# Side-chain chemistry at a nanobody interface with GrpE

A protein surface that mixes hydrocarbon with charge poses a chemical problem: a binder must cover the nonpolar parts without stripping water from charged groups that it cannot pair. The site considered here, on GrpE from Candidatus Woesebacteria, is such a surface, with helical alanines and methionines lying near both basic and acidic residues. The binder is a 112-residue nanobody. All structures and effects on binding are computed, and experiments would be needed to confirm them.

Target sequence: MPKRKQKPDQEALILKNQLARALADYDNLSKRVERENAEMHIRVTARVVRQLLPVFDMVSDTQRHLKDAGLAMAMAQLIESLKALGIEQIKAEPGMAFDEALHEAVDSVDDEKRKAGEIVSVALSGWKFVEGPVIRHAKVVVRR

Starting nanobody: EVQLVESGGGLVQAGGSLRLSCVASGIPLSFLSLAWYRQPPGNERDWVATIDGDTTTYADSVKGRFTVSRDNAKNTLYLQMNSLEPEDTATYYCWDRLLEIWGQGTLVTVSS

Predicted starting complex, target first:
């Protein structure tokens, strides 16, 4: 057989190997893009929520005066909508241990009836992804 | 007007059991974010347990002994207290986070 036929076979093998590398690179890129899109979704969602939280806080403050059933139902629906986006309130209650990952201490008080490092009161609600990072730490007063 | 009314308190011996009720009026229970608190004599109110949807959480001091549940048809939140200890003696309150309202409280006394 002429050697020229072997040259086309060698070029086909080179192109085949180049194609295999390109397909592997495409697969790796595709997986990376999918991961980066998920991370971007978290970042964008957190940014939007952080802009809306002051509005929620104002509504919550107003409710302290009104104690209105209709507004409570509207707030419950908003909280449920946030859950659908994978967002929940951070647990912070008087008597709980302070957790630096979830809570921010904005003041401290002497209270001999509580253990040091316990939450005394909640100044501002915190919010986090259910399976993800904190959006805003709960702001709490702790026992010194 | 929304109101929370606790009942079921009383005197019980250590090791005994008691079930507290909190009846909500003026709003369906499903729209509330409810918790149990307690105030021991001469002390501040401490958090006991929360129910949020189907998720329940408990203070460490009561975990494994207390159970929170709800009956939406009766518009009632329950606190089942088992293996009671004298340290559980307190006035128990039902509280809603969204309205920031308290019930009147129900006294539980656990004797030695």
């Amino acid at each position: 057989m002429p050697k020229r036929k072997q040259k086309p076979d060698q070029e086909a093998l080179i192109l085949k190997n180049q194609l295999a590398r390109a397909l592997a690179d495409y697969d790796n890129l595709s997986k990376r893009v999918e991961r980066e899109n998920a991370e971007m979704h978290i970042r964008v969602t957190a940014r939007v929520v952080r802009q809306l939280l002051p509005v929620f806080d104002m509504v919550s403050d107003t409710q302290r005066h009104l104690k209105d059933a209709g507004l409570a139902m509207a707030m419950a629906q908003l909280i449920e909508s946030l859950k659908a986006l994978g967002i929940e309130q951070i647990k912070a209650e008087p008597g709980m241990a302070f957790d630096e990952a979830l809570h921010e201490a904005v003041d401290s008080v002497d209270d001999e009836k509580r253990k040091a490092g316990e939450i005394v009161s909640v100044a501002l609600s915190g919010w986090k992804f259910v399976e993800g990072p904190v959006i805003r730490h709960a702001k709490v007063v702790v026992r010194r | 007007e929304v109101q929370l009314v606790e009942s079921g308190g009383g005197l019980v011996q250590a090791g005994g059991s008691l079930r507290l009720s909190c009846v909500a009026s003026g709003i369906p229970l499903s729209f509330l974010s409810l918790a149990w608190y307690r105030q021991p004599p001469g002390n501040e109110r401490d958090w006991v347990a929360t129910i949020d949807g189907d998720t329940t959480t408990y203070a460490d001091s009561v975990k494994g002994r207390f159970t929170v549940s709800r009956d939406n048809a009766k518009n009632t939140l329950y606190l089942q207290m088992n293996s009671l200890e004298p340290e559980d003696t307190a006035t128990y309150y039902c509280w809603d986070r969204l309205l920031e309202i308290w019930g009147q409280g129900t006294l539980v006394t656990v004797s030695s």

Numbering runs sequentially along each chain, without an antibody numbering scheme. Initially, the nanobody's CDR1 loop meets target A69 and M73, and CDR3 lies along the target from R64 to A76 while also reaching E93. The framework contacts target E93, P94, M96 and R114. Each variant is built on and compared with the best design so far, called the template. Mutated positions always belong to the nanobody.

## L to M at position 98 and L to D at position 99

In CDR3, L98 rests against target M75 and A76, and L99 against K67, D68 and A72. Replacing them with methionine and aspartate is predicted to destabilize the complex severely, and no reliable binding arrangement emerges. Aspartate may be costly because it removes hydrocarbon and brings a negative charge near target D68, but the methionine could also contribute.

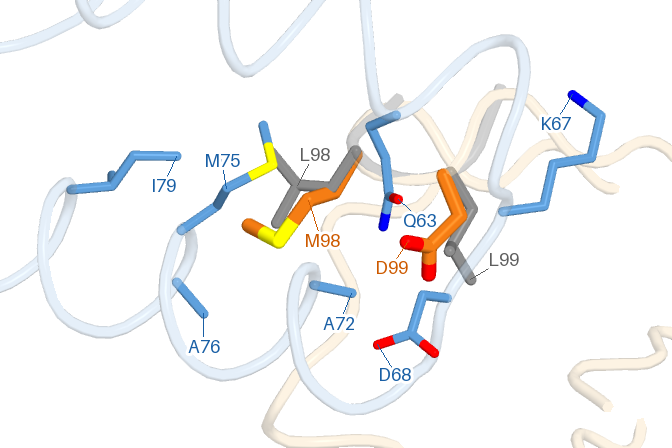
L to M at position 98 and L to D at position 99, overlaid on the template's pose near target K67, D68, A72 and M75, with old side chains gray, new ones orange and target residues blue. The close-ups each come from a single predicted structure, whose polar contacts are dashed; the text counts only contacts that most of the models share.

## F to L at position 31 and R to Q at position 97

F31 in CDR1 touches target M73, while R97 in CDR3 forms a salt bridge with target E93. The variant with leucine and glutamine is predicted to be far less stable in complex, and its placement is uncertain. A smaller nonpolar surface and the loss of a charge pair are both plausible causes.

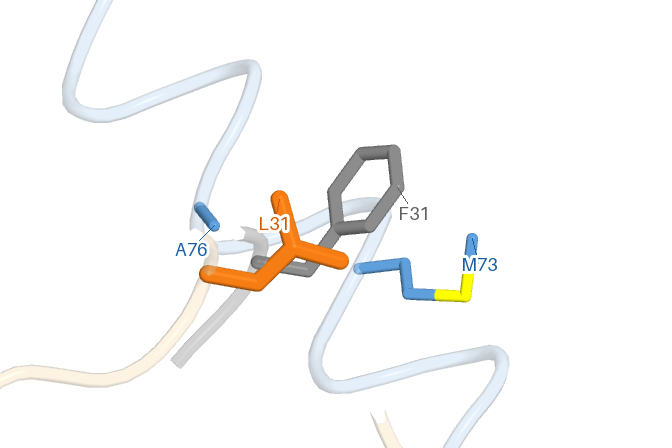
F to L at position 31, beside target M73 and A76.

## F to N at position 31 and E to Q at position 100

Here F31 gives up its ring at target M73 for an amide. CDR3 residue E100, which has a salt bridge to target R64 and a backbone hydrogen bond to K67, becomes neutral glutamine. Together the mutations are predicted to stabilize the complex, and both enter the template.

N31 still touches M73. Q100 keeps the backbone bond, lies against Q63 and hydrogen bonds to target S60, including its backbone. The gain comes despite losing the R64 salt bridge, the one from R97 to target E93, and a backbone bond from nanobody G42 to target K113. The new bonds to S60 may compensate, although neither mutation is tested alone.

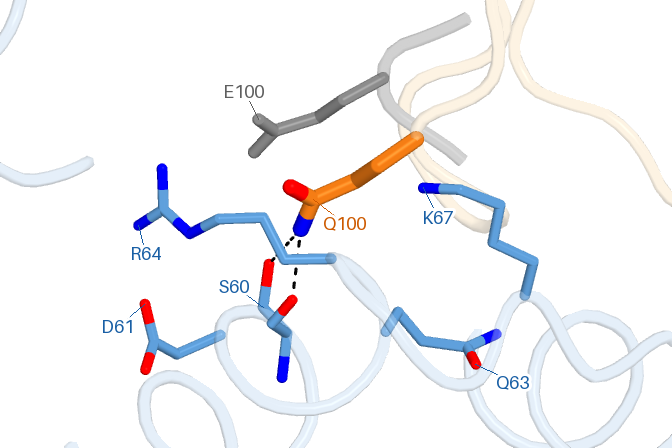
E to Q at position 100, among target S60, Q63, R64 and K67.

## I to A at position 27 and Q to E at position 100

I27 in CDR1, which contacts target A69, is cut back to alanine, and Q100, bonded to target S60, reverts to glutamate. Destabilization is predicted, so the template stands. A27 has no lasting contact, and E100 regains R64 at the expense of S60 and Q63. Elsewhere, nanobody W47 gains a backbone bond to target P94, while T57 leaves target K91. The restored salt bridge apparently cannot offset the losses.

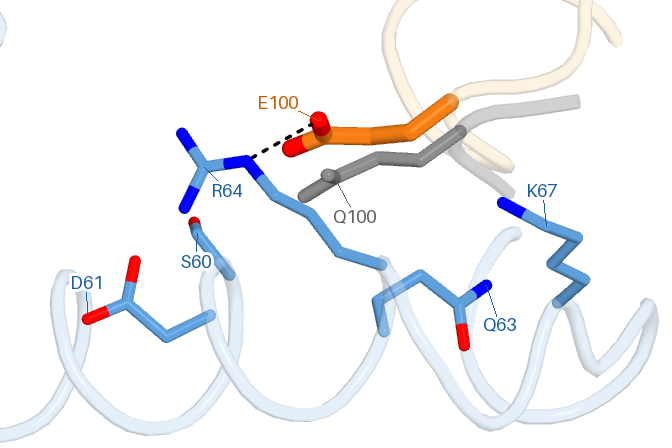
Q to E at position 100, with target S60, Q63, R64 and K67.

## G to P at position 26 and I to F at position 27

G26 only grazes target A69, against which I27 sits. Proline and phenylalanine at these positions are predicted to destabilize the complex greatly, leaving no well-defined pose. Proline restricts a backbone that glycine leaves flexible, and the ring may fit poorly in place of isoleucine.

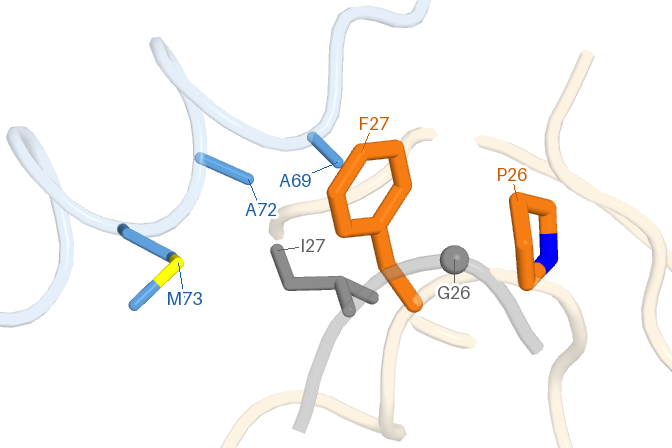
G to P at position 26 and I to F at position 27, near target A69, A72 and M73.

## I to V at position 27 and Q to L at position 100

Valine shortens the side chain at target A69, and leucine replaces the glutamine bonded to target S60. The prediction is a large loss of stability, without a dependable pose. Leucine's side chain cannot hydrogen bond, which may matter in this polar region, though the smaller residue at 27 could share the cost.

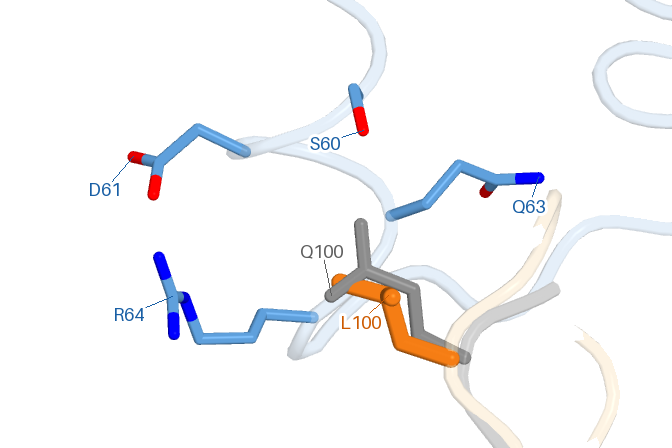
Q to L at position 100, overlaid on the template's pose near target S60, Q63 and R64.

## G to N at position 26 and L to K at position 98

G26 lies at the margin of target A69. L98 now covers target A72, M75 and A76, with a backbone bond to Q63. Introducing asparagine and lysine is predicted to destabilize the complex strongly, and the nanobody cannot be placed with confidence. Burying lysine's charge on a nonpolar patch is a likely penalty, and losing the glycine may add to it.

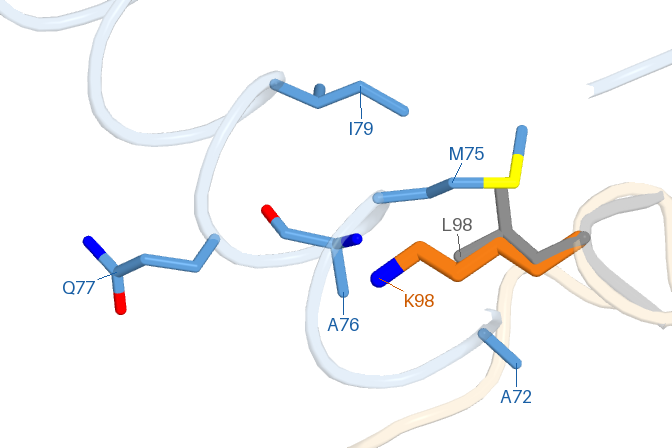
L to K at position 98, overlaid on the template's pose near target A72, M75, A76 and I79.

## S to R at position 30 and T to D at position 55

Neither S30 in CDR1 nor T55 in CDR2 has a persistent contact with the target. Making them arginine and aspartate is predicted to stabilize the complex, and the template takes up both mutations.

D55 forms a salt bridge with target K91, although it also approaches the like charge of E88. The bridge from R97 to target E93 returns. R30 makes no stable contact, so the added charge pairs offer the more direct explanation, but an indirect role for R30 remains possible.

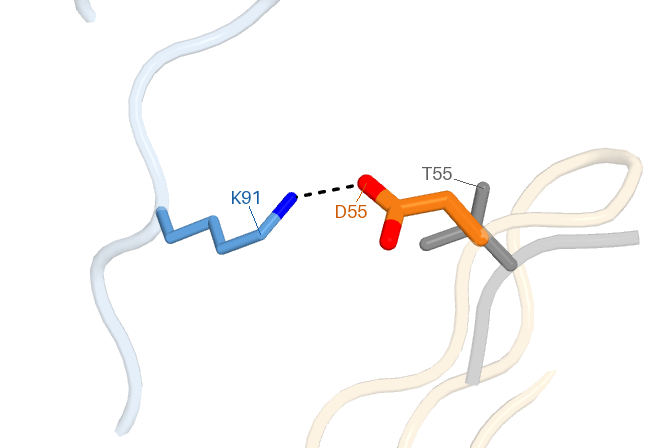
T to D at position 55, beside target K91.

## R to Y at position 97 and L to P at position 98

R97 pairs with target E93, and L98 spans target A72, M75, A76 and I79 while its backbone bonds to Q63. With tyrosine and proline, the complex is predicted to be much less stable, and no clear pose is found. Tyrosine lacks the positive charge, while proline offers less nonpolar reach and has no backbone NH to donate.

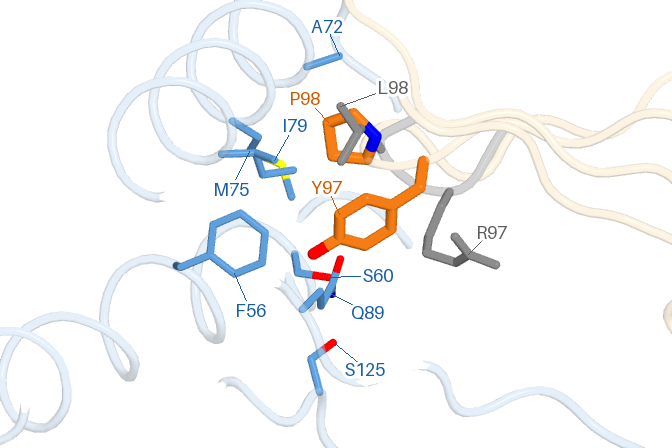
R to Y at position 97 and L to P at position 98, overlaid on the template's pose near target A72, M75, I79 and Q89.

## T to N at position 57 and R to E at position 97

T57 in CDR2, resting on target K91, becomes asparagine, and R97, the partner of target E93, becomes glutamate. This pair is predicted to destabilize the complex sharply, and the binding geometry is unresolved. Setting one carboxylate opposite another probably turns attraction into repulsion, though the effect of N57 cannot be separated.

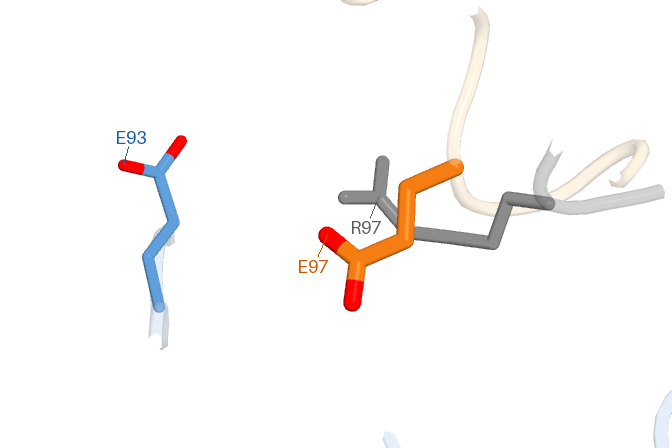
R to E at position 97, with target E93.

## D to G at position 52 and L to W at position 99

D52 in CDR2 only brushes target K83, whereas L99 lies against target K67, D68 and A72. A large destabilization is predicted for glycine and tryptophan, again without a credible pose. The indole may be too bulky for leucine's place, and glycine may loosen CDR2.

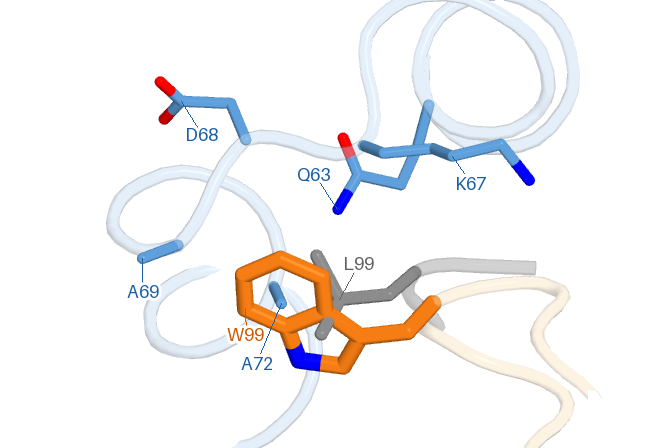
L to W at position 99, near target K67, D68, A69 and A72.

## D to E at position 55 and Q to D at position 100

D55, paired with target K91, is lengthened to glutamate. Q100, which contacts target Q63 and R64 and bonds to the S60 backbone, is shortened to aspartate. The variant is predicted to destabilize the complex and is set aside. E55 preserves the K91 bridge, and nanobody R45 gains a backbone bond to target R114, but D100 retains only its backbone bond to K67. Lost reach at position 100 is therefore the likelier cause.

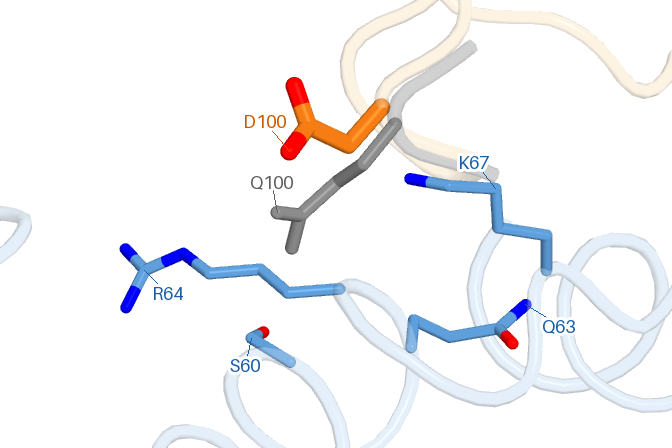
Q to D at position 100, among target S60, Q63, R64 and K67.

## T to A at position 57 and R to Y at position 97

Alanine replaces T57 at target K91, and tyrosine replaces R97 at target E93. The complex is predicted to lose stability. A57 hardly reaches K91, while Y97 trades the salt bridge for contact and a hydrogen bond with target Q89. Nanobody I27 also loses contact with target M73, and Q100 its bond to the S60 backbone. Since Y97 permits a defined pose here, proline at 98 probably contributed to the larger loss in the earlier tyrosine variant.

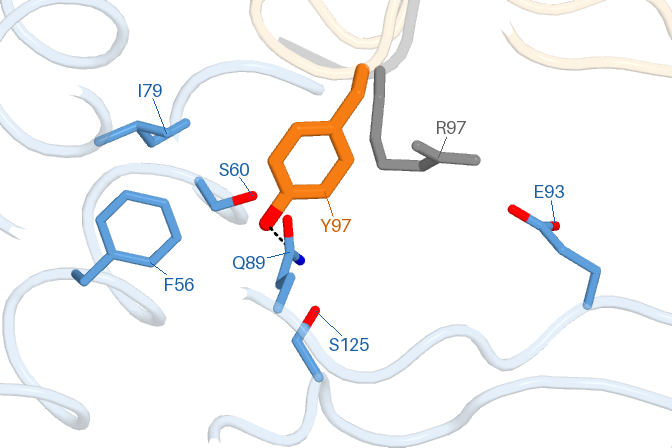
R to Y at position 97, near target I79, Q89 and E93.

## R to N at position 97 and L to W at position 99

R97, bridged to target E93, becomes asparagine, and L99, against target K67, D68 and A72, becomes tryptophan. The mutations are predicted to destabilize the complex heavily, with no trustworthy pose. Both W99 variants fare this way, consistent with crowding, but each carries a second mutation, here the loss of a charge.

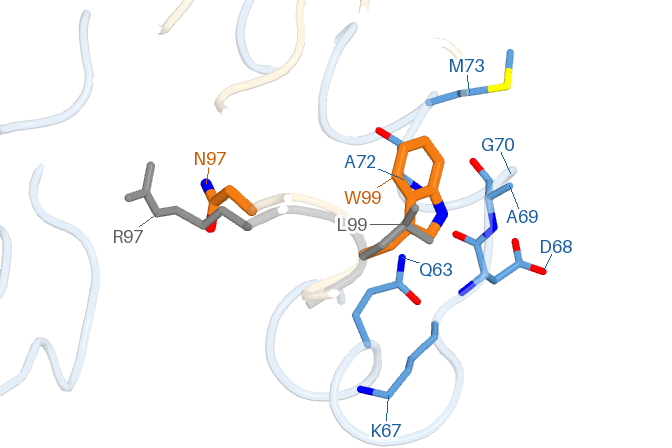
R to N at position 97 and L to W at position 99, overlaid on the template's pose near target K67, D68 and A72.

## T to S at position 57 and I to G at position 101

T57 loses a methyl group at target K91, and I101 in CDR3 loses the whole side chain that touches target K67. Stability is predicted to fall steeply. A pose persists, but S57 scarcely meets K91, G101 has no regular contact, and L99 leaves target D68. Added framework contacts with target A69, P94 and R114 do not compensate. Glycine may both uncover the hydrocarbon stem of K67 and slacken CDR3.

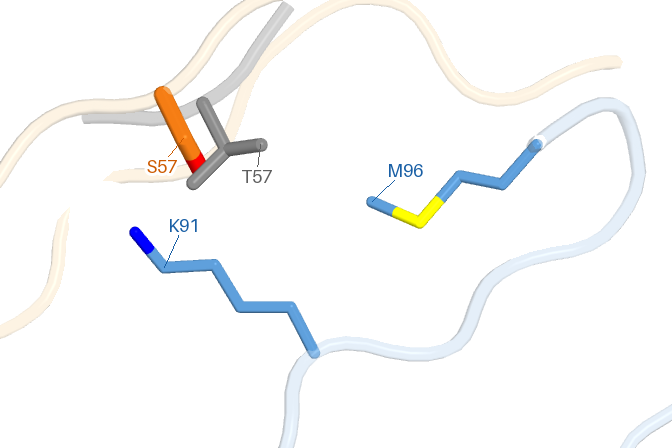
T to S at position 57, beside target K91 and M96.

## R to G at position 97 and L to M at position 99

Glycine removes the side chain paired with target E93, and methionine replaces the branched leucine at target K67, D68 and A72. This variant is predicted to destabilize the complex profoundly, and its pose is indeterminate. The missing charge and added flexibility may outweigh the conservative mutation at 99, but their effects are not separated.

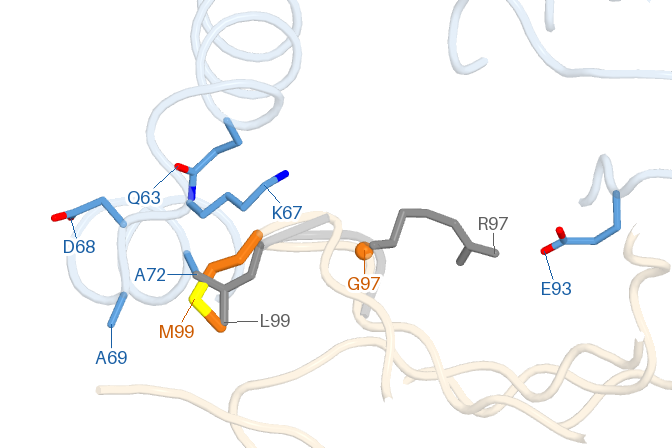
R to G at position 97 and L to M at position 99, overlaid on the template's pose near target K67, D68, A72 and E93.

## N to F at position 31 and Q to K at position 100

N31, touching target M73, reverts to phenylalanine. Q100, against target Q63 and R64 and bonded to the S60 backbone, becomes lysine. These mutations are predicted to stabilize the complex, and both are retained.

F31 covers A76 as well as M73. K100 hydrogen bonds to S60 and keeps the contacts with Q63, R64 and K67. Despite the nearby positive charges, lysine seems to suit this position as a long side chain with a hydrogen-bond donor at its tip. The broader contact of F31 may also account for the gain.

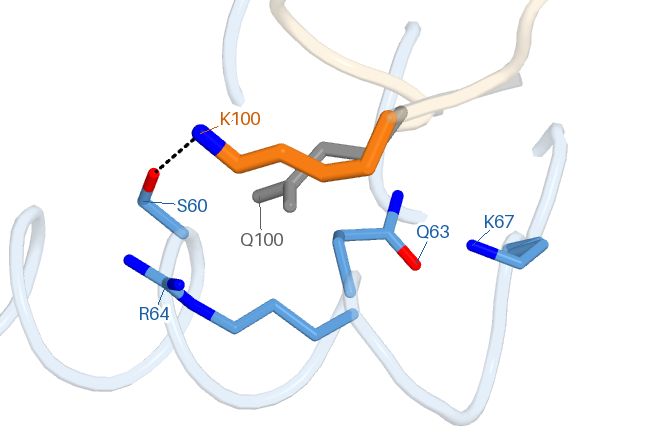
Q to K at position 100, among target S60, Q63, R64 and K67.

## The resulting design

The best design overall differs from the start by S to R at position 30, T to D at position 55 and E to K at position 100. It is predicted to form a far more stable complex, with moderate confidence in the modelled interface.

Final nanobody: EVQLVESGGGLVQAGGSLRLSCVASGIPLRFLSLAWYRQPPGNERDWVATIDGDDTTYADSVKGRFTVSRDNAKNTLYLQMNSLEPEDTATYYCWDRLLKIWGQGTLVTVSS

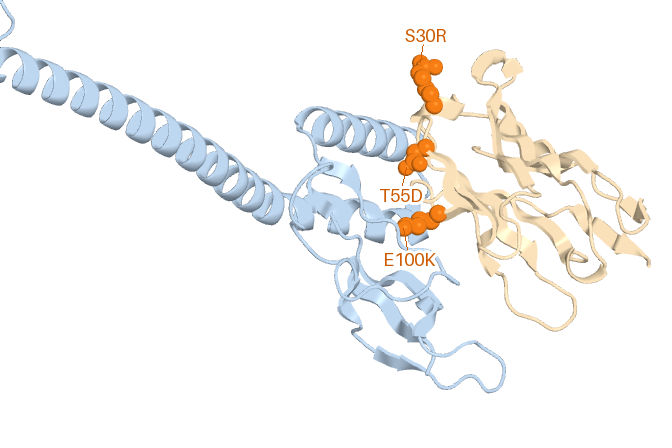
The whole final complex, with the target pale blue, the nanobody pale orange and side chains that differ from the start as orange spheres.

## What this target asks of a binder

The predictions favor nonpolar cover of the target's helical face: I27 and F31 over A69, M73 and A76, L98 over A72, M75 and A76, and L99 and I101 along K67. Position 31 also tolerates asparagine. At position 100 they favor a long side chain that can donate a hydrogen bond to target S60, such as lysine or glutamine, over an acid aimed at R64.

Around this core, the favored charge pairs join nanobody R97 to target E93, D55 to K91 and D46 to R114. Nanobody Y37 and T50 also hydrogen bond to E93, and W47 covers P94 and M96, although mutations at these positions and at D46 are untested.

The predictions disfavor charge, proline or extra bulk in place of the CDR3 leucines, replacement of R97, I27 or T57, and glycine at 101. Because every variant carries paired mutations, these preferences remain inferences about individual positions.